# A nanobody against an Acinetobacter excinuclease ATPase subunit

The surface this nanobody covers on its target, the excinuclease ATPase subunit from Acinetobacter, combines helix, strand and loop, with charged and polar side chains beside hydrophobic ones. Every structure and binding outcome described here is computed, not measured.

Target sequence: MSIKQLFLATVLTAGFAASVQAADTVHNLDFKAAVDRAVADGTLDGTVKFYLKGTKSGGKVLEQDIVTNQKTNGFGKSAEKSCDWVLRSALIQLDKAAKARGANAVTNIVSYFKKNESQNSTTYQCYKGMAVASVALKGDIVKF

Starting nanobody: EVQLVESGGGLVQAGGSLRLSCVASGITLGDGNQAWYRQPPGNERDWVATIIAVLTDYADSVKGRFTVSRDNAKNTLYLQMNSLEPEDTATYYCWDQNSDIWGQGTLVTVSS

The predicted pose of the binder on its target:
């Protein structure tokens, strides 16, 4: 039995460890509905408007490509619940950034997980694992 | 300098209560995303509670016994712990998600 056969067994074990990270699922969830819920329950005061890329043009761009990366506990929760919570955290940060600059909108919003843009005009991406739910957004701070 | 400083830990008998405080300096907690974690002796750090704006959430093991709150005038996060059990024995840490800063921890020991 050669040392090369032992090396092949080790490679299979390493491949098994990589599959744990691939256990996360991608969820494409309604963005407008989530923003509306956050305003309705008082998480957001509604003075900053949020627009996915391709749904709002114009305004004075005060800062481009603001990124927020948020996470929350996902253990024992549905993707819908945990993703809704982590999106609220991301929206709070964009709201704060817009207000700090005297702006009233965040436009050109894309999902930005691991620096990869994912554009959709109705949904955002949430990655849900057993322990963590996460959302990454990128957008522009705009005043209309 | 940005710091989170926990206090209020100590030795308490089962069934007792403690209130932990986490005072922030160099950052404003505001309506942000903060959490409490705990690390039992010889174990991994476990999530306890989260506060985001007005919303709160808890680990199943502490629901109904623990309450997270925030006083923005004092820039302080709180964890009220009631009906303490020996399995609540841990070092408790506060965490601010946006700065990714942890406190140094405060030890809670619950004796039977």

Residues are numbered sequentially along each chain, not by an antibody scheme. Edits are always made in the binder, and each variant is compared with the running best, initially the starting nanobody.

## 1. What do Val54Tyr and Leu55Phe do?

Both put aromatic rings into CDR2. The starting design has no reliable placement on the target, so the old residues have no known partners. Computed binding goes down, and the edits are dropped. The variant cannot be placed either, so contacts offer no explanation.

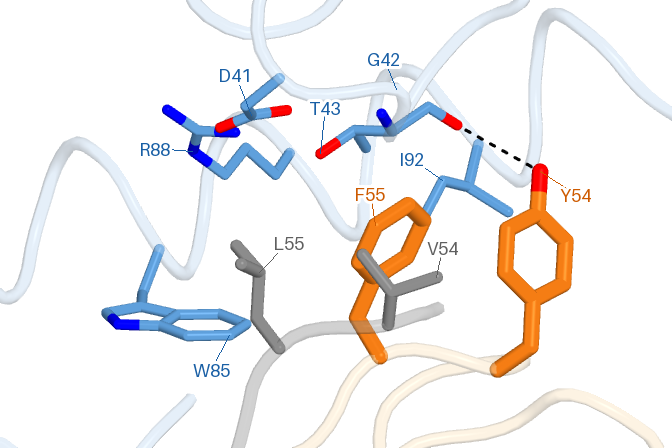
Val54Tyr and Leu55Phe near the target's Asp41, Trp85 and Arg88, with old side chains gray, new ones orange and target residues blue. These views use one predicted model apiece and draw its polar contacts as dashes; the text goes by what most predictions agree on, which may be fewer bonds.

## 2. How does Gln34Leu fare?

This CDR1 edit replaces an amide, also without known partners, with a hydrocarbon. It is predicted to strengthen binding and joins the running best. The nanobody now takes a defined position, yet Leu34 makes no consistent target contact. Its effect may be indirect, perhaps through supporting the binding loops.

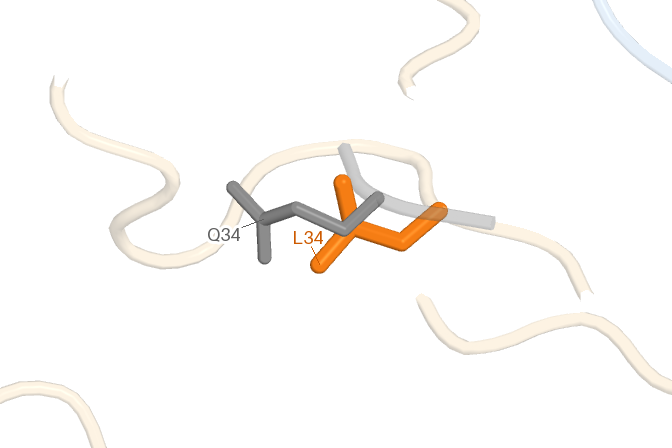
Gln34Leu, with no target residue close enough to draw.

## 3. What follows from Ile52Phe, Thr56Ser and Asp100Leu?

In CDR2, Ile52 rests against the target's Trp85, Arg88, Ser89 and Ile92, while Thr56 grazes Trp85. In CDR3, Asp100 forms a salt bridge with the target's Lys71.

Computed binding falls sharply, and the docking becomes uncertain. The larger ring may crowd the helix, or the lost charge pair may matter, but the three edits cannot be separated.

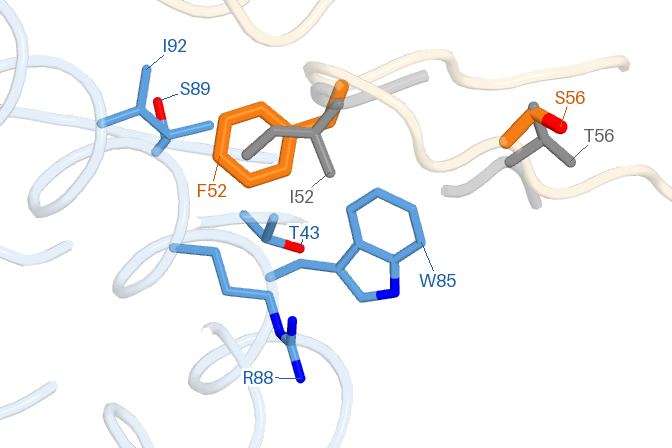
Ile52Phe and Thr56Ser beside the target's Trp85, Arg88, Ser89 and Ile92.

## 4. Does the swap Leu55Ile matter?

Leu55 lies against the target's Trp85 and Arg88, and isoleucine is its isomer. The variant is a much poorer predicted binder, with no dependable placement. Isoleucine branches closer to the backbone, so shape, beyond hydrophobicity alone, probably matters here.

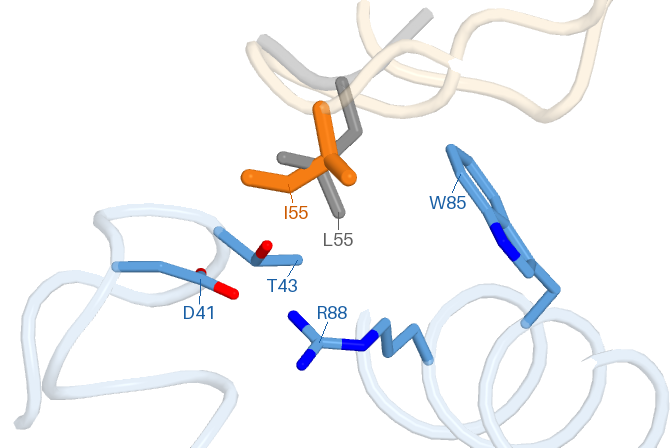
Leu55Ile near the target's Asp41, Thr43, Trp85 and Arg88.

## 5. What about Asp31Asn with Ala53Lys?

Asp31 in CDR1 only brushes the target's Ile92, and Ala53 in CDR2 meets the target's Thr43. Computed binding goes up, and both edits are carried forward.

Asn31 keeps the faint contact. Lys53 lies along the target's Gly42 and Thr43 and hydrogen-bonds to the Gly42 backbone. That added reach may help, though so may removing the charge at position 31.

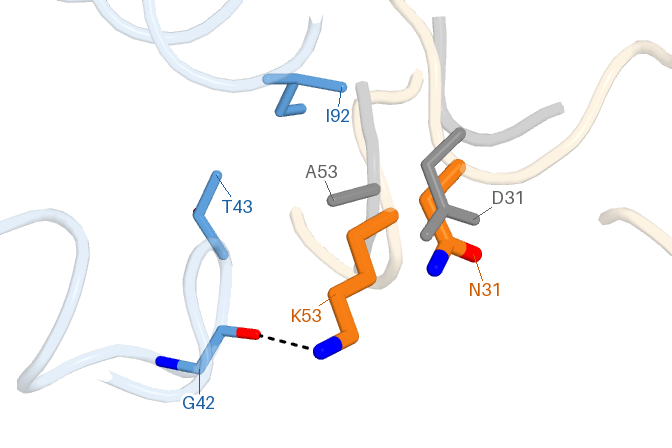
Asp31Asn and Ala53Lys with the target's Gly42, Thr43 and Ile92.

## 6. Where does Asp57Leu lead?

Asp57 in CDR2 forms salt bridges with the target's Lys77 and Lys81 and touches Trp85. The edit is predicted to weaken binding greatly, and no clear arrangement survives. Leucine could suit the tryptophan, but it likely leaves the lysines without their negative partner.

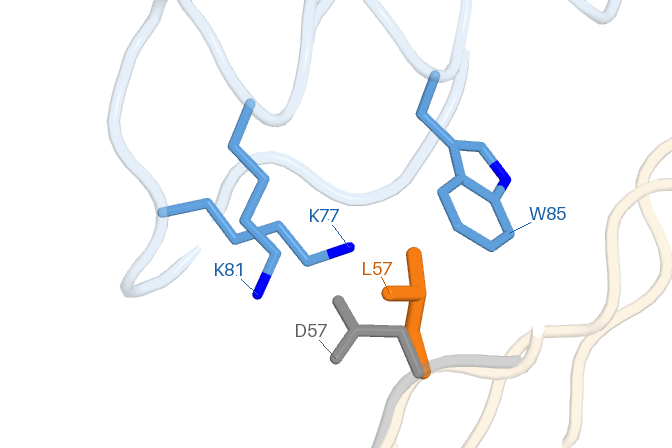
Asp57Leu, laid onto the earlier design's pose, beside the target's Lys77, Lys81 and Trp85.

## 7. How do Thr50Gly, Ile52Leu and Asp57Arg combine?

All three original CDR2 residues touch the target's Trp85. Ile52 also meets the neighbouring helix residues, and Asp57 pairs with the lysines.

Computed binding drops steeply, leaving the variant without a settled position. Arginine facing two lysines is a plausible cause, and glycine removes a side chain from beside the tryptophan. The leucine's own effect is hidden.

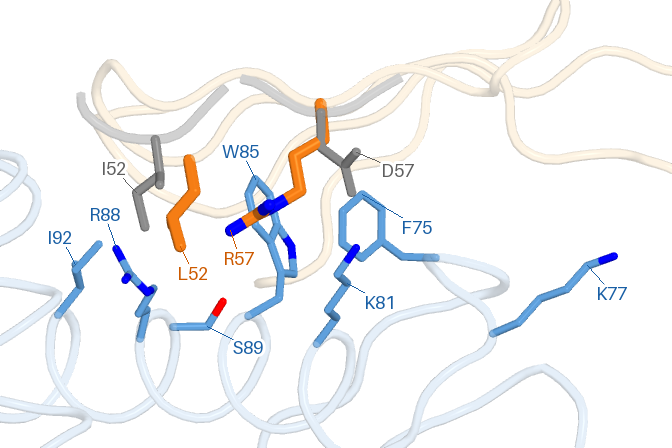
Ile52Leu and Asp57Arg among the target's Lys77, Lys81, Trp85 and Ile92.

## 8. What comes of Ile51Phe, Ile52Pro and Asn98Leu?

Ile51 skims the target's Trp85, Ile52 sits on the helix, and Asn98 in CDR3 hydrogen-bonds to the target's Gln70 and Gln93.

This is a far poorer predicted binder, and its placement is unreliable. Proline may distort CDR2, and leucine's side chain cannot hydrogen-bond, but no single edit can be blamed.

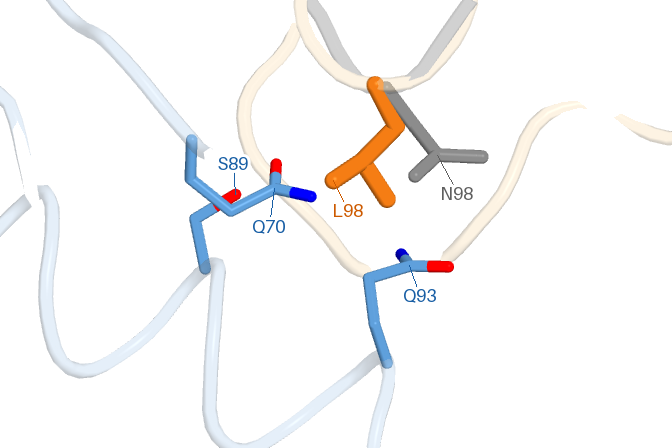
Asn98Leu, laid onto the earlier design's pose, near the target's Gln70, Ser89 and Gln93.

## 9. What happens with Lys53Ala and Leu55Ile?

Lys53 contacts the target's Gly42 and Thr43, while Leu55 now touches the target's Asp41 as well as Trp85 and Arg88. Computed binding goes down a long way, with no trustworthy docking. Leu55Ile did this alone in variant 4, so the result says little about the alanine.

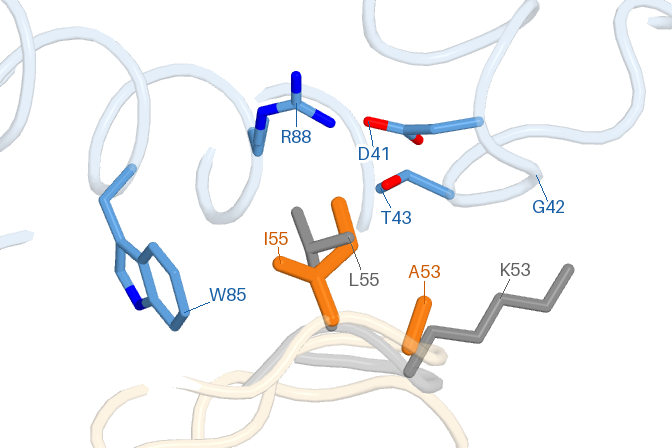
Lys53Ala and Leu55Ile near the target's Gly42, Thr43, Trp85 and Arg88.

## 10. How does the binder take Asn33Thr and Asp57Tyr?

Asn33 in CDR1 hydrogen-bonds to the target's Thr72 and Trp85, and Asp57 holds the lysine pair. The edits are predicted to weaken binding severely, and the complex loses definition. Tyrosine lacks the charge and threonine may be too short to link both partners; either could be responsible.

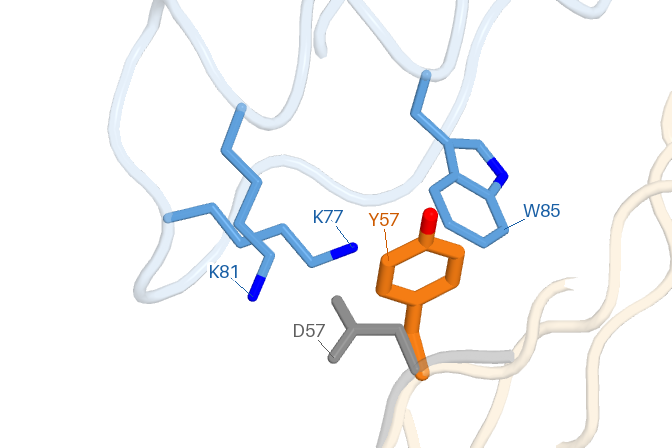
Asp57Tyr, laid onto the earlier design's pose, by the target's Lys77, Lys81 and Trp85.

## 11. What do Ile52Leu, Lys53Ala and Asn98Pro bring?

Ile52 covers the target's helix, Lys53 bonds to the target's Gly42 backbone, and Asn98 bonds to the target's Gln70 and Gln93. The variant is a much better predicted binder and becomes the running best.

The nanobody shifts on the target. Leu52 keeps the same helix partners, Ala53 touches Thr43, and Pro98 rests on Gln93. The hydrogen bonds from positions 53 and 98 disappear, as does Leu55's contact with the target's Asp41. Leucine may fit the helix better, or proline may stiffen CDR3, but neither is tested alone. Those hydrogen bonds appear dispensable in this arrangement.

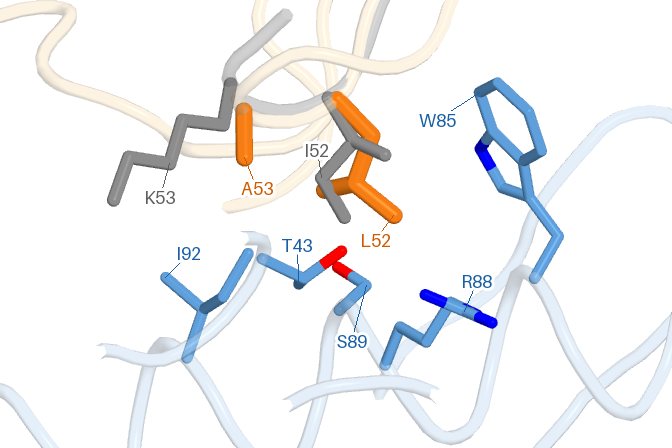
Ile52Leu and Lys53Ala, with the old binder laid onto the new pose, beside the target's Thr43, Trp85, Arg88 and Ile92.

## 12. What is the effect of Asp57Gln, Pro98Asn and Ser99Arg?

Asp57 pairs with the target's lysines, Pro98 touches the target's Gln93, and Ser99 has no regular partner. Computed binding declines heavily, and the variant cannot be placed with confidence. Neutral glutamine cannot form salt bridges, though the two CDR3 edits may also contribute.

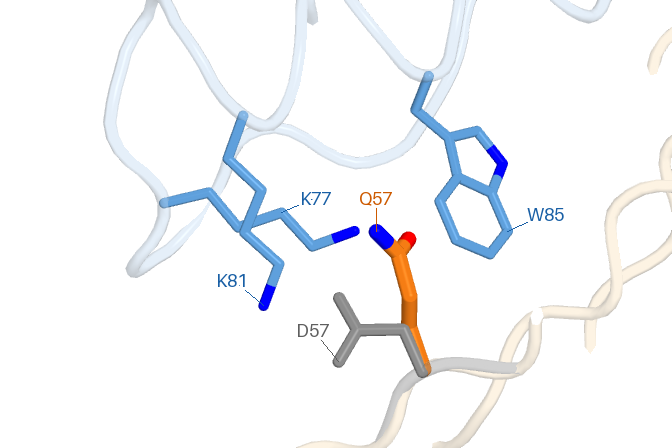
Asp57Gln, laid onto the earlier design's pose, with the target's Lys77, Lys81 and Trp85.

## 13. What does Ser99Arg do alone?

Ser99 makes no lasting contact with the target. Replacing it is predicted to weaken binding greatly. Arg99 finds no stable partner either, and the binder's Gln97 even gains a hydrogen bond to the target's Lys71 backbone. The contacts do not explain the loss.

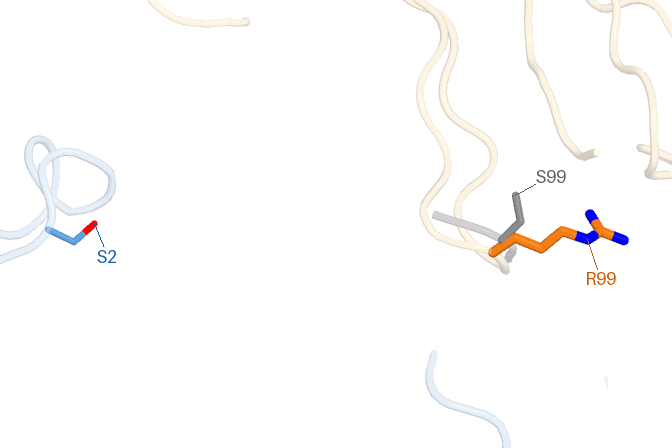
Ser99Arg with the target's Ser2.

## 14. How do Asn31Leu, Asp57Glu and Ser99Asp turn out?

Asn31 grazes the target's Ile92, Asp57 bridges the target's Lys77 and Lys81, and Ser99 is unengaged. The result is a far poorer predicted binder.

Leu31 still only grazes, Asp99 has no consistent partner, and Glu57 keeps both salt bridges. The binder's Gln97 again gains the backbone bond, but its framework residue Trp47 loses contact with Lys77. The longer glutamate may disturb that corner, although the other edits could be the cause.

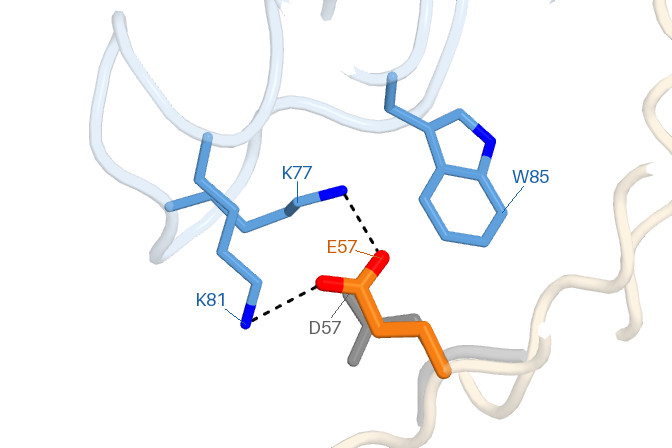
Asp57Glu beside the target's Lys77, Lys81 and Trp85.

## 15. Where do Asp57Trp and Pro98His leave the design?

Asp57 sits by the target's lysines and Trp85, and Pro98 against the target's Gln93. Computed binding goes down markedly, and no reliable position emerges. A bulky, uncharged ring probably suits the lysines badly, while losing proline may loosen CDR3.

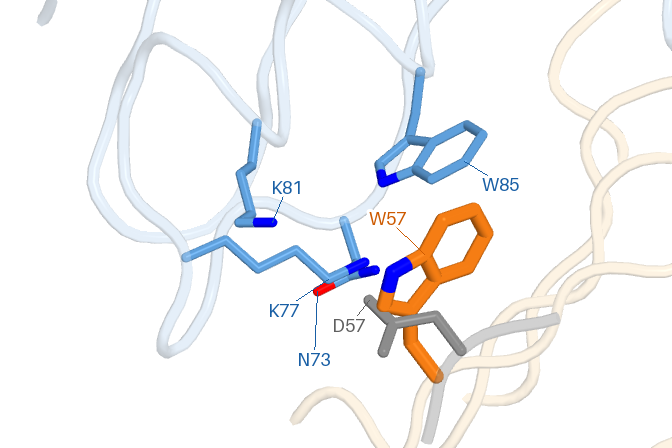
Asp57Trp near the target's Asn73, Lys77, Lys81 and Trp85.

## 16. What changes with Ala53Gly and Asp100Ser?

Ala53 touches the target's Thr43, and Asp100 by now only skims the target's Lys71. The pair is predicted to weaken binding by a wide margin.

Gly53 leaves Thr43 and just reaches the target's Ile92. Ser100 has no steady partner, and the binder's Trp95 loses its contact with Lys71. Small losses at two separate sites may add up, though their shares are unknown.

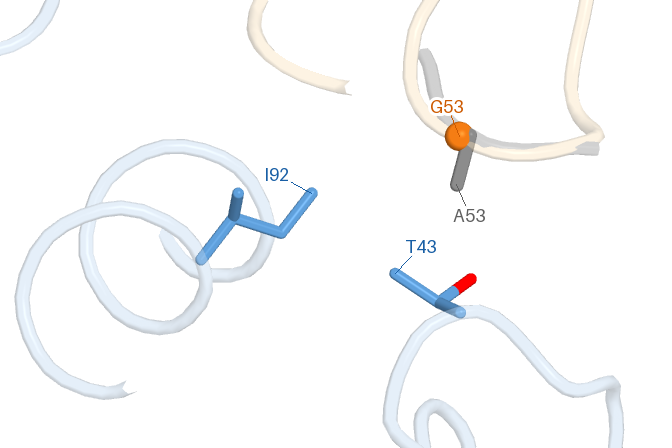
Ala53Gly near the target's Thr43 and Ile92.

## What does this target want from a binder?

The overall best is variant 11, which differs from the start by Asp31Asn, Gln34Leu, Ile52Leu and Asn98Pro. It is a far better predicted binder than the start, with a confidently modelled interface.

Final nanobody: EVQLVESGGGLVQAGGSLRLSCVASGITLGNGNLAWYRQPPGNERDWVATILAVLTDYADSVKGRFTVSRDNAKNTLYLQMNSLEPEDTATYYCWDQPSDIWGQGTLVTVSS

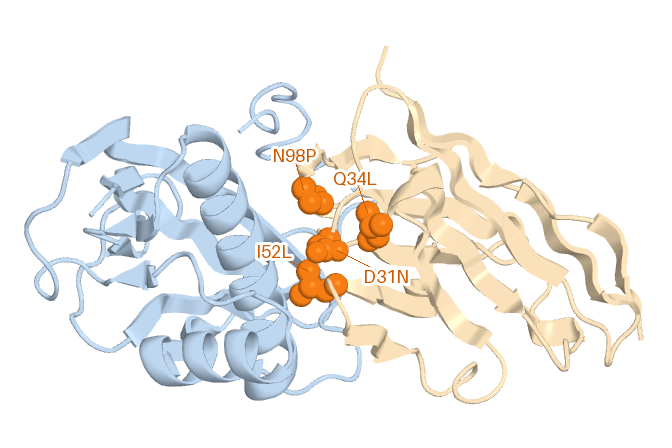
The final complex, with the target pale blue, the binder pale orange and side chains that differ from the start as orange spheres.

The predictions favor a close fit around the target's Trp85. The binder's Thr50, Leu52 and Leu55 lie against it, and the leucines extend along the helix to Arg88, with Leu52 also reaching Ser89 and Ile92. The binder's Asn33 hydrogen-bonds to Trp85, Thr72 and the Lys71 backbone.

They also favor a short, negative side chain at binder position 57, facing the target's Lys77 and Lys81. Every variant replacing this aspartate fares far worse, although only leucine is tested alone. Nearby, the binder's Trp47 rests on the target's Asn73 and Lys77.

Elsewhere, the binder's Ala53 meets the target's Thr43. In CDR3, Trp95 and Gln97 lie against the target's Lys71, Gln97 also touches Gln70 and hydrogen-bonds to Ser89, and Pro98 covers Gln93. Leucine is favored at binder position 34 despite having no steady target contact.

The predictions argue against losing the charge at 57, against isoleucine at 55 and against arginine at 99. Extra hydrogen bonds are a poor guide here, since the best design gives some up while poorer variants gain one.